# Designing an antibody against a DUF192 domain-containing protein

The target is a DUF192 domain-containing protein from Bacillota.

Target sequence: MRIINRTKAAVLADNVEVAETWVTRLRGLMFRDRLQEKHCLILKPCNSIHTCFMRFNIDVLFVGDEGEILYLLENMPPFRFSPIVRKARFIIELPAHTISLTGTSLGDRLSNLKE

Starting antibody Fv: VH: QVQLVQSGAEVKKPGSSVKVSCKASGYTSSFNGIHWVRQAPGQGLEWIGYIILVSGDTEYNQKFKDKATITADESTNTAYMELSSLRSEDTAVYYCARYQRYTFYWGQGTLVTVSS VL: DIQMTQSPSTLSASVGDRVTITCSASSSINHLHWYQQKPGKAPKLLIYTASNLASGVPARFSGSGSGTEFTLTISSLQPDDFATYYCHQTHDPHSTFGQGTKVEVK

Here is the predicted structure of the unmutated complex.
Amino acid sequence: MRIINRTKAAVLADNVEVAETWVTRLRGLMFRDRLQEKHCLILKPCNSIHTCFMRFNIDVLFVGDEGEILYLLENMPPFRFSPIVRKARFIIELPAHTISLTGTSLGDRLSNLKE
Amino acid sequence: QVQLVQSGAEVKKPGSSVKVSCKASGYTSSFNGIHWVRQAPGQGLEWIGYIILVSGDTEYNQKFKDKATITADESTNTAYMELSSLRSEDTAVYYCARYQRYTFYWGQGTLVTVSS
Amino acid sequence: DIQMTQSPSTLSASVGDRVTITCSASSSINHLHWYQQKPGKAPKLLIYTASNLASGVPARFSGSGSGTEFTLTISSLQPDDFATYYCHQTHDPHSTFGQGTKVEVK
Repeated sequence: MRIINRTKAAVLADNVEVAETWVTRLRGLMFRDRLQEKHCLILKPCNSIHTCFMRFNIDVLFVGDEGEILYLLENMPPFRFSPIVRKARFIIELPAHTISLTGTSLGDRLSNLKE
Repeated sequence: QVQLVQSGAEVKKPGSSVKVSCKASGYTSSFNGIHWVRQAPGQGLEWIGYIILVSGDTEYNQKFKDKATITADESTNTAYMELSSLRSEDTAVYYCARYQRYTFYWGQGTLVTVSS
Repeated sequence: DIQMTQSPSTLSASVGDRVTITCSASSSINHLHWYQQKPGKAPKLLIYTASNLASGVPARFSGSGSGTEFTLTISSLQPDDFATYYCHQTHDPHSTFGQGTKVEVK
């Protein structure tokens, strides 16, 4: 499965992990050594995150009902909290610098992730 | 550091075809689109189309849909553009560009000259 | 398609002049870039996303604007700045360029 930024004609990830339970969403990427290039974690449903006990920086996308990017955080360090993005349906956690490398921006449309 | 290296200049007769290559080297992602842009002598820049190397997805400017065919070889990180039924007005410098960090990073350009 | 219109098409200026080039989009866009091009060379990025100076570009270059109206400014023109300038939108996959502005010696 690939996550594509349709607006920028770029692939964000080709290895997708989904956290759908409250336990897996809470754990997220905690205690991992890294997130490999072109890997991502989707937290669904979710509209805010923390990076407590993480060992590396990440990029974060807050995604709405129609696959639109509502908010983003670049290079978010460990031990930080995001704002609550009320309209976000899920969150995509990506390796640091993925947003800048792909030119991903607010309002971009991602691949259809319904289902 | 990402570099785009294009094939060398070509001189072609009207009615023939040409295939220009664009190899991405250095650290790069085949996940970013490779775009093709032309510049006729003394003219501005015109977008032709793109390909995403890993998926093969393409998009074309309608003006060039019957003129250009964009393909890729993911295993070599190379994009190709073939121009068919060449005419003298197809004489131009053809650039490939990678969309990254919000903008284009350009190859050196390939001059295609169509003359009898 | 999003049409990009630059003004002026040609500009005559002297070293030391303040130069302003404008670019208008036919609809609101979120990403506009400015390039410099000299004969026989590929375009060189100056400004990305309206106002961000690209690495290695002199501070005399600046960009501003949003929505449909964008401006490139050279605060004090230098001999190396005589070139053609293009605006470029990457709001959607079918990116488009302005027609170019040639800055030449007065």

All structures here are computed, and every effect on binding is a prediction drawn from the modelled interface rather than a measurement.

## CDR-H1 and the target's Lys38

The first candidate is H:Phe31→Asp, and it is predicted to bind more tightly than the starting design. (H: and L: mark the antibody's heavy and light chains, each numbered sequentially; residues without a prefix are the target's.) The phenylalanine lies against Val11, Asp14 and Lys38. Aspartate keeps the backbone hydrogen bond to Val11 and adds a salt bridge to Lys38. That charge pairing probably explains the gain, which comes even though H:Arg101 loses a backbone hydrogen bond to Ser100. This candidate becomes the working design.

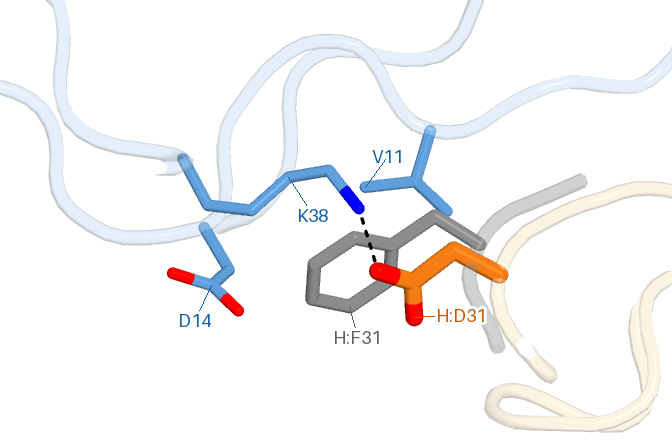
H:Phe31→Asp beside Val11, Asp14 and Lys38, with the old side chain in gray, the new one in orange and target residues in blue. Throughout, dashed lines are the polar contacts of just the one model drawn; the text goes by what most predictions agree on, which may be fewer bonds.

## CDR-H3 and CDR-L1 around Gly103 and Ser105

Swapping in H:Tyr99→Phe/H:Tyr102→Ser/L:His31→Ser is expected to weaken binding. In the working design, H:Tyr99 rests on Lys8, H:Tyr102 covers Gly103, and L:His31 hydrogen-bonds to Ser105. The candidate cannot be placed reliably on the target, so its new contacts are unknown. Removing a hydroxyl and two rings may strip away too much contact surface, but we cannot single out one replacement. None is kept.

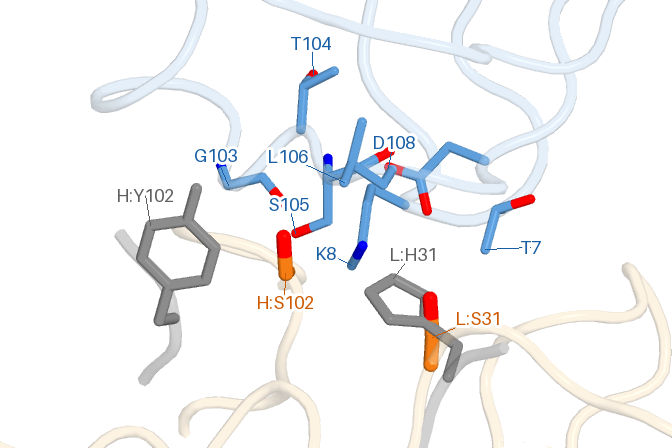
L:His31→Ser and H:Tyr102→Ser, overlaid on the earlier pose near Lys8, Gly103 and Ser105.

Taken alone, H:Arg101→Ile is predicted to bind about as tightly as the working design. Arginine leans on Leu101 in a short target helix, whereas the shorter, branched isoleucine only grazes it. Neither the positive charge nor that close contact seems essential here. The arginine stays.

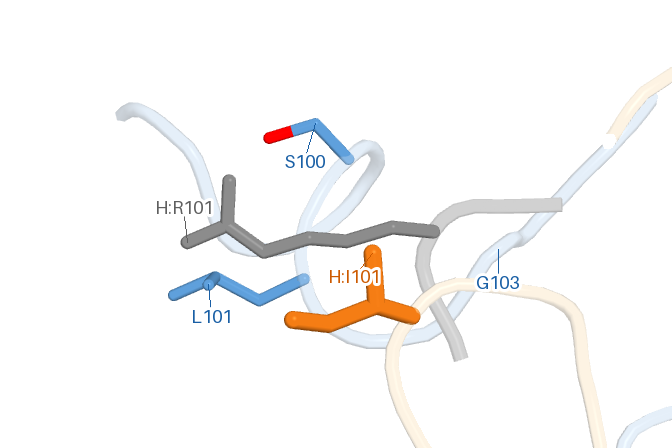
H:Arg101→Ile next to Ser100, Leu101 and Gly103.

The predicted effect of L:His31→Ser, now on its own, is stronger binding. Histidine both presses against Ser105 and hydrogen-bonds to it; serine keeps the bond with much less bulk. A small polar group may fit this loop more comfortably, although no new contact accounts for the gain. The replacement is carried forward, and it suggests that the earlier triple candidate suffered from its heavy-chain changes.

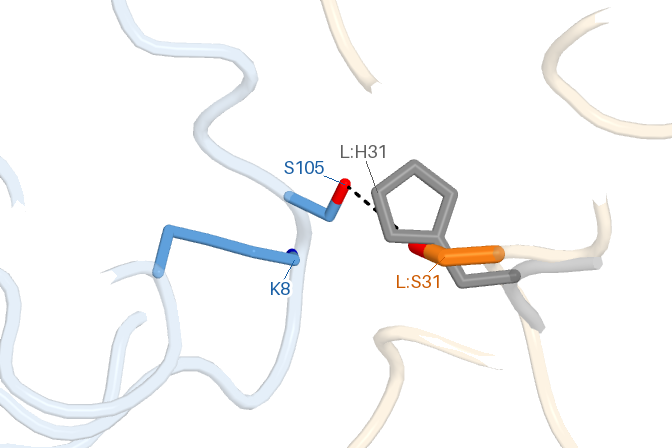
L:His31→Ser near Lys8 and Ser105, with the old binder overlaid on the new pose.

## Between the Ala10 strand and the Leu101 helix

Next comes H:Asn32→Phe, and the resulting antibody is modelled as a tighter binder. In the working design the asparagine merely brushes Val11. The phenyl ring reaches Ala10 on the strand and Leu101 and Thr102 on the helix, while H:Gln100 also settles against Leu101. A large ring plausibly fills the space between strand and helix and buries their nonpolar surfaces. H:Phe32 joins the working design.

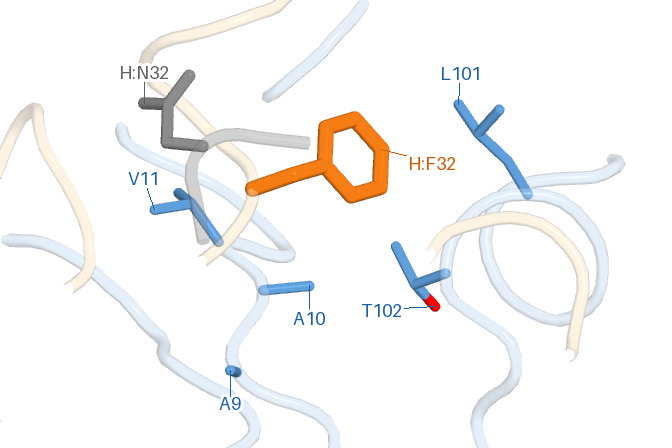
H:Asn32→Phe among Ala10, Val11, Leu101 and Thr102.

Introducing H:Phe32→Ser/H:Val54→Leu/L:Asn30→Asp leaves a far weaker predicted binder. Serine gives up the ring's contacts and only skims Ala9. In CDR-H2, leucine sits less snugly against Arg2 than valine does. In CDR-L1, aspartate loses asparagine's hydrogen bond to the Leu106 backbone, perhaps because it has no side-chain donor. H:Asp31 is no longer close to the like-charged Asp14, but any relief is evidently outweighed. Each replacement costs contact, so the blame cannot be apportioned, and the candidate is dropped.

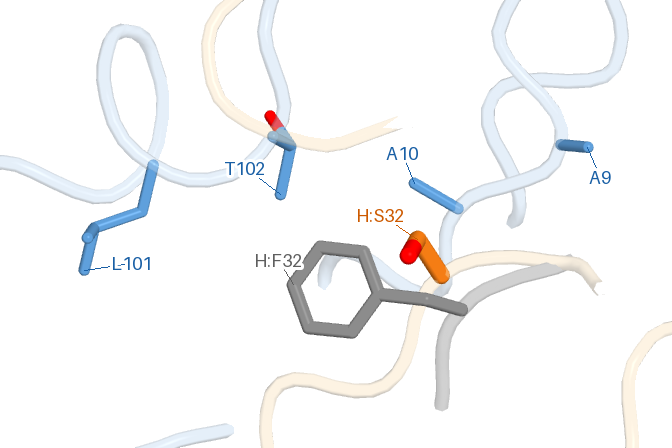
H:Phe32→Ser with Ala9, Ala10, Leu101 and Thr102.

## The Lys8 loop and the neighbouring helix

By itself, L:Thr90→Ser in CDR-L3 roughly matches the working design in predicted affinity. Threonine makes glancing contact with Thr7 and Lys8, and serine sits more closely against Lys8. The methyl group that distinguishes the two seems to matter little. Threonine is retained.

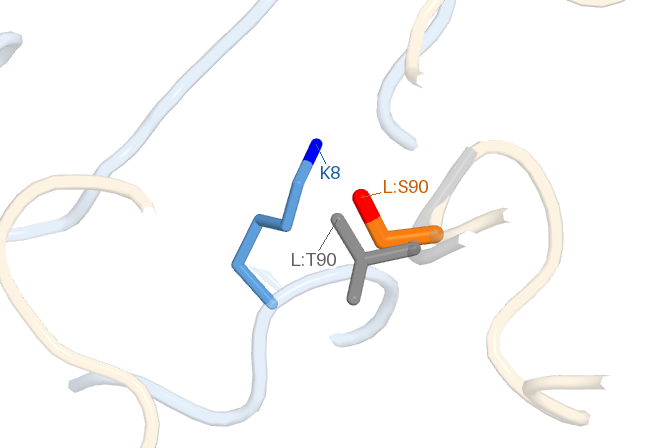
L:Thr90→Ser beside Lys8.

With H:Phe32→Tyr, binding is expected to get neither stronger nor weaker. The tyrosine ring still meets Ala10 and Thr102, but both this position and H:Gln100 lose their contact with Leu101. The site appears to accept either aromatic residue, with no net benefit from the hydroxyl in this setting. Phenylalanine stays for now.

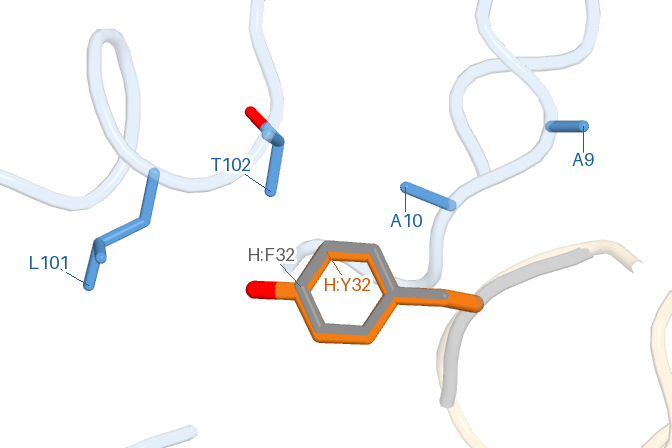
H:Phe32→Tyr with Ala9, Ala10, Leu101 and Thr102.

The combination H:Phe32→Tyr/H:Arg101→Tyr/H:Phe104→Ser gives a tighter computed binder than the working design. This time H:Tyr32 lies on Ala10 and hydrogen-bonds to the Leu101 backbone. H:Tyr101 trades arginine's contacts with Leu101, including a backbone hydrogen bond, for contacts with Ser100 and Gly103. Position H:104 has no consistent contact with the target before or after.

The changes spread further: L:Ser31 and the L:Thr90 backbone gain hydrogen bonds to Lys8, while H:Tyr99, H:Gln100 and H:Tyr102 let go of Lys8, Leu101 and Ser100, respectively. Since H:Tyr32 alone makes no predicted difference, the gain presumably needs at least one of the CDR-H3 replacements, perhaps through a small reseating of the interface. All three are carried forward.

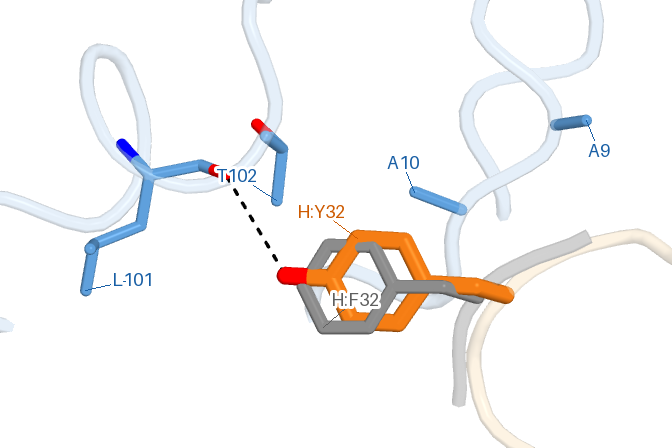
H:Phe32→Tyr in the combined candidate, near Ala10, Leu101 and Thr102.

## Around Arg2 and Arg6

Swapping in H:Val54→Asp is predicted to weaken binding sharply. Valine rests against Arg2, so an acid might look like a natural partner. Yet the aspartate forms no salt bridge and is only in light contact with Arg2 and Val11. Elsewhere, H:Asp57 loses a salt bridge to Arg6, H:Thr58 loses a backbone hydrogen bond to it, and H:Tyr101 leaves Ser100. New contacts from H:Ile52 to Ile4 and from L:Pro93 to Arg6 do not compensate.

A reasonable inference is that this position needs a compact nonpolar group, and that a carboxylate pays for shedding water without finding a partner. Valine stays.

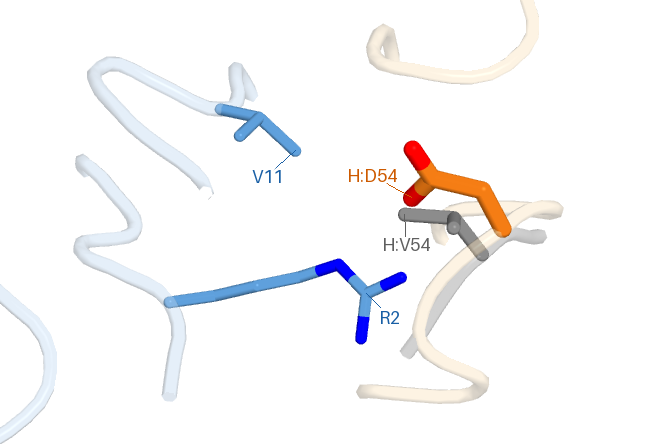
H:Val54→Asp near Arg2 and Val11.

Taken as a pair, H:Tyr101→His/L:Pro93→Leu is predicted to bind more tightly than the working design. Histidine stays on Gly103 but touches Thr102 instead of Ser100. In CDR-L3, proline contacts only Thr7, whereas leucine also reaches Arg6 and Arg109, possibly lying along the nonpolar stems of their side chains. The broader contact is an appealing explanation, but neither replacement is tested separately.

The bonds from H:Asp57 and H:Thr58 to Arg6 disappear here too, so their loss alone is unlikely to explain the previous result. Both replacements enter the working design.

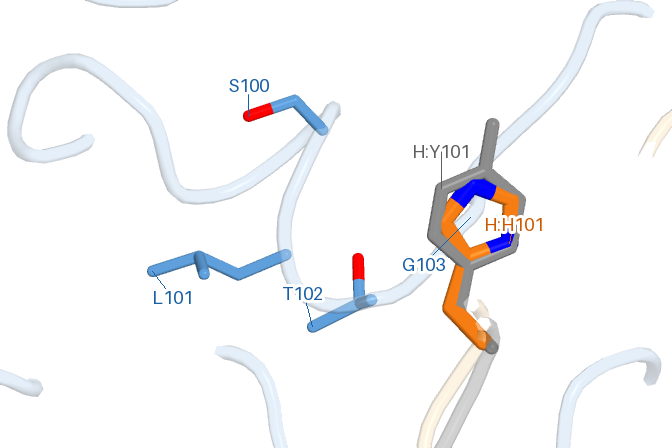
H:Tyr101→His alongside Ser100, Thr102 and Gly103.

## CDR-L3 near Thr7

The expected effect of H:Ser29→Asn/L:Thr90→Ser/L:Ser95→Gln is essentially unchanged binding. Neither residue at H:29 engages the target consistently. L:Ser90 preserves threonine's contact and hydrogen bond with Lys8, as makes sense for a bond formed by the antibody's backbone. The longer L:Gln95 just reaches Thr7, where serine has no lasting contact. These polar exchanges appear to add little, and none is adopted.

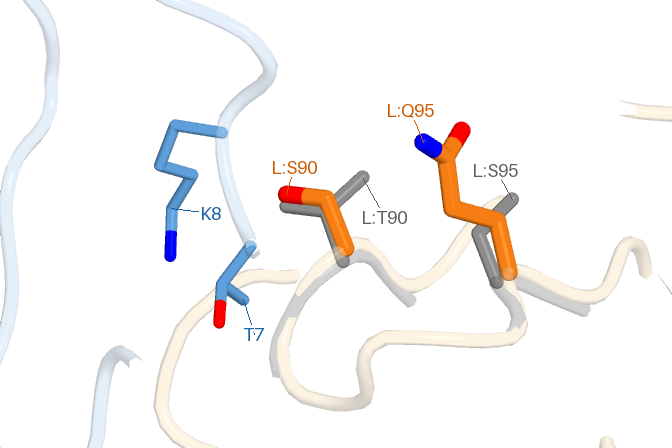
L:Thr90→Ser and L:Ser95→Gln near Thr7 and Lys8.

## CDR-H2 over Ile4 and Ala9

The candidate H:Ser55→Asp/H:Asp57→Met is modelled as binding about as tightly as the working design. Serine lies at the fringe of Arg2 and Ile4; aspartate forms a salt bridge with Arg2 and moves against Ile4. Methionine keeps the Ile4 contact of H:Asp57 and extends to Arg6 and Ser111. The added contacts do not explain the flat result, though exposed salt bridges often contribute little because water competes for both charges. The working design is unchanged.

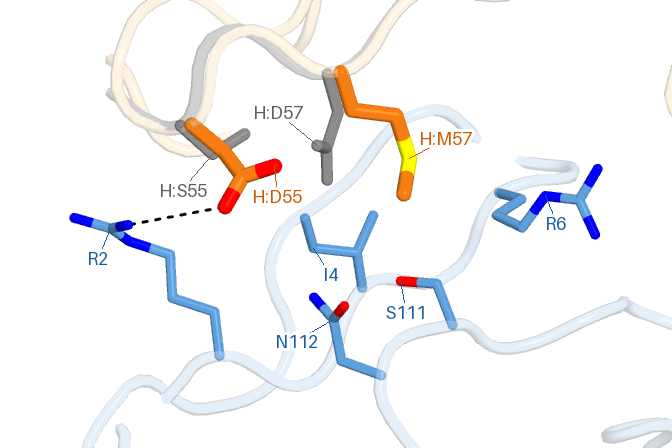
H:Ser55→Asp and H:Asp57→Met with Arg2, Ile4, Arg6 and Ser111.

Making the replacements H:His35→Asp/H:Tyr50→Trp/H:Ile52→His is expected to leave a much weaker binder. The original residues gather around Ala9: H:His35 grazes it, H:Tyr50 lies against it and hydrogen-bonds to the Arg6 backbone, and H:Ile52 spans it and Ile4. No dependable bound arrangement emerges for the candidate. A new charge, a bulkier ring without the hydroxyl, and a polar ring in place of isoleucine could each disturb this snug, nonpolar patch. All three are set aside.

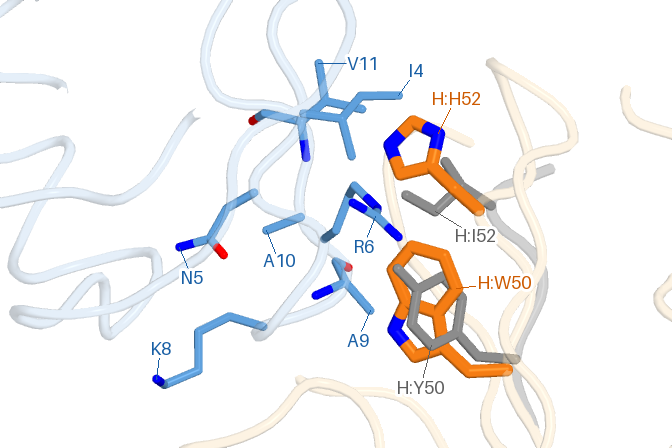
H:Tyr50→Trp and H:Ile52→His, overlaid on the earlier pose near Ile4, Arg6 and Ala9.

On its own, H:Asp57→Val is computed to bind about as tightly as the working design. Both side chains rest against Ile4, and making that contact more hydrophobic brings no evident benefit. Together with the methionine candidate, this suggests a tolerant position. Aspartate remains.

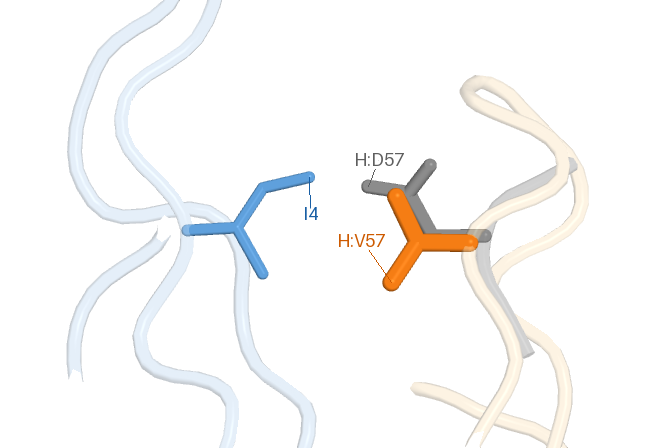
H:Asp57→Val against Ile4.

## The complete interface

The best design is the one reached with H:Tyr101→His/L:Pro93→Leu. Relative to the start, it carries H:Phe31→Asp/H:Asn32→Tyr/H:Arg101→His/H:Phe104→Ser/L:His31→Ser/L:Pro93→Leu. It is predicted to bind far more strongly, and its interface is modelled with confidence.

Final sequence: VH: QVQLVQSGAEVKKPGSSVKVSCKASGYTSSDYGIHWVRQAPGQGLEWIGYIILVSGDTEYNQKFKDKATITADESTNTAYMELSSLRSEDTAVYYCARYQHYTSYWGQGTLVTVSS VL: DIQMTQSPSTLSASVGDRVTITCSASSSINSLHWYQQKPGKAPKLLIYTASNLASGVPARFSGSGSGTEFTLTISSLQPDDFATYYCHQTHDLHSTFGQGTKVEVK

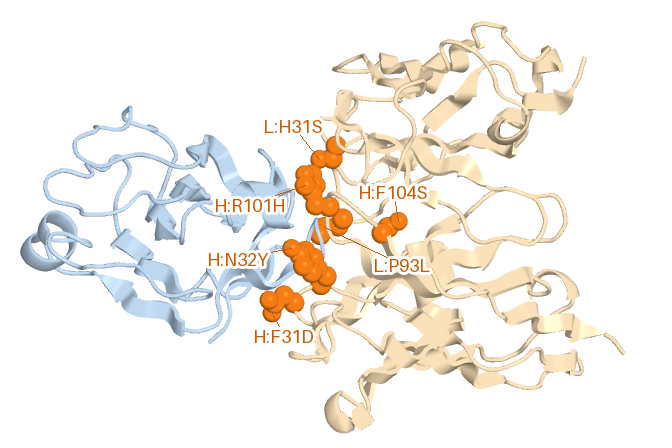
The final complex, with the target in pale blue, the antibody in pale orange and side chains that differ from the start as orange spheres.

## What the target asks of a binder

The predictions favor an interface anchored on the Ala9–Val11 strand through backbone hydrogen bonds from H:Gly33 and H:Asp31. Single replacements support an acid at H:31 to pair with Lys38, an aromatic ring at H:32 between Ala10 and the helix, and a small hydrogen-bonding residue at L:31 beside Lys8 and Ser105. They also favor valine over an acid at H:54, against Arg2.

Evidence from combined replacements is less direct. It favors keeping H:Tyr50 and H:Ile52 over Ala9, H:Tyr102 against the helix, and L:Asn30 bonded to the Leu106 backbone. It also supports leucine at L:93, reaching Arg6, Thr7 and Arg109, together with histidine at H:101. In the final model H:Glu59 forms a salt bridge with Arg6, though that position is untested. H:57 and L:90 appear to accept the alternatives tried.

The predictions argue against placing a charge at H:54, remodelling the residues around Ala9 all at once, or making combined changes that strip the rings from H:32 or H:102. An extra contact or a nearby opposite charge is not enough by itself to improve predicted binding.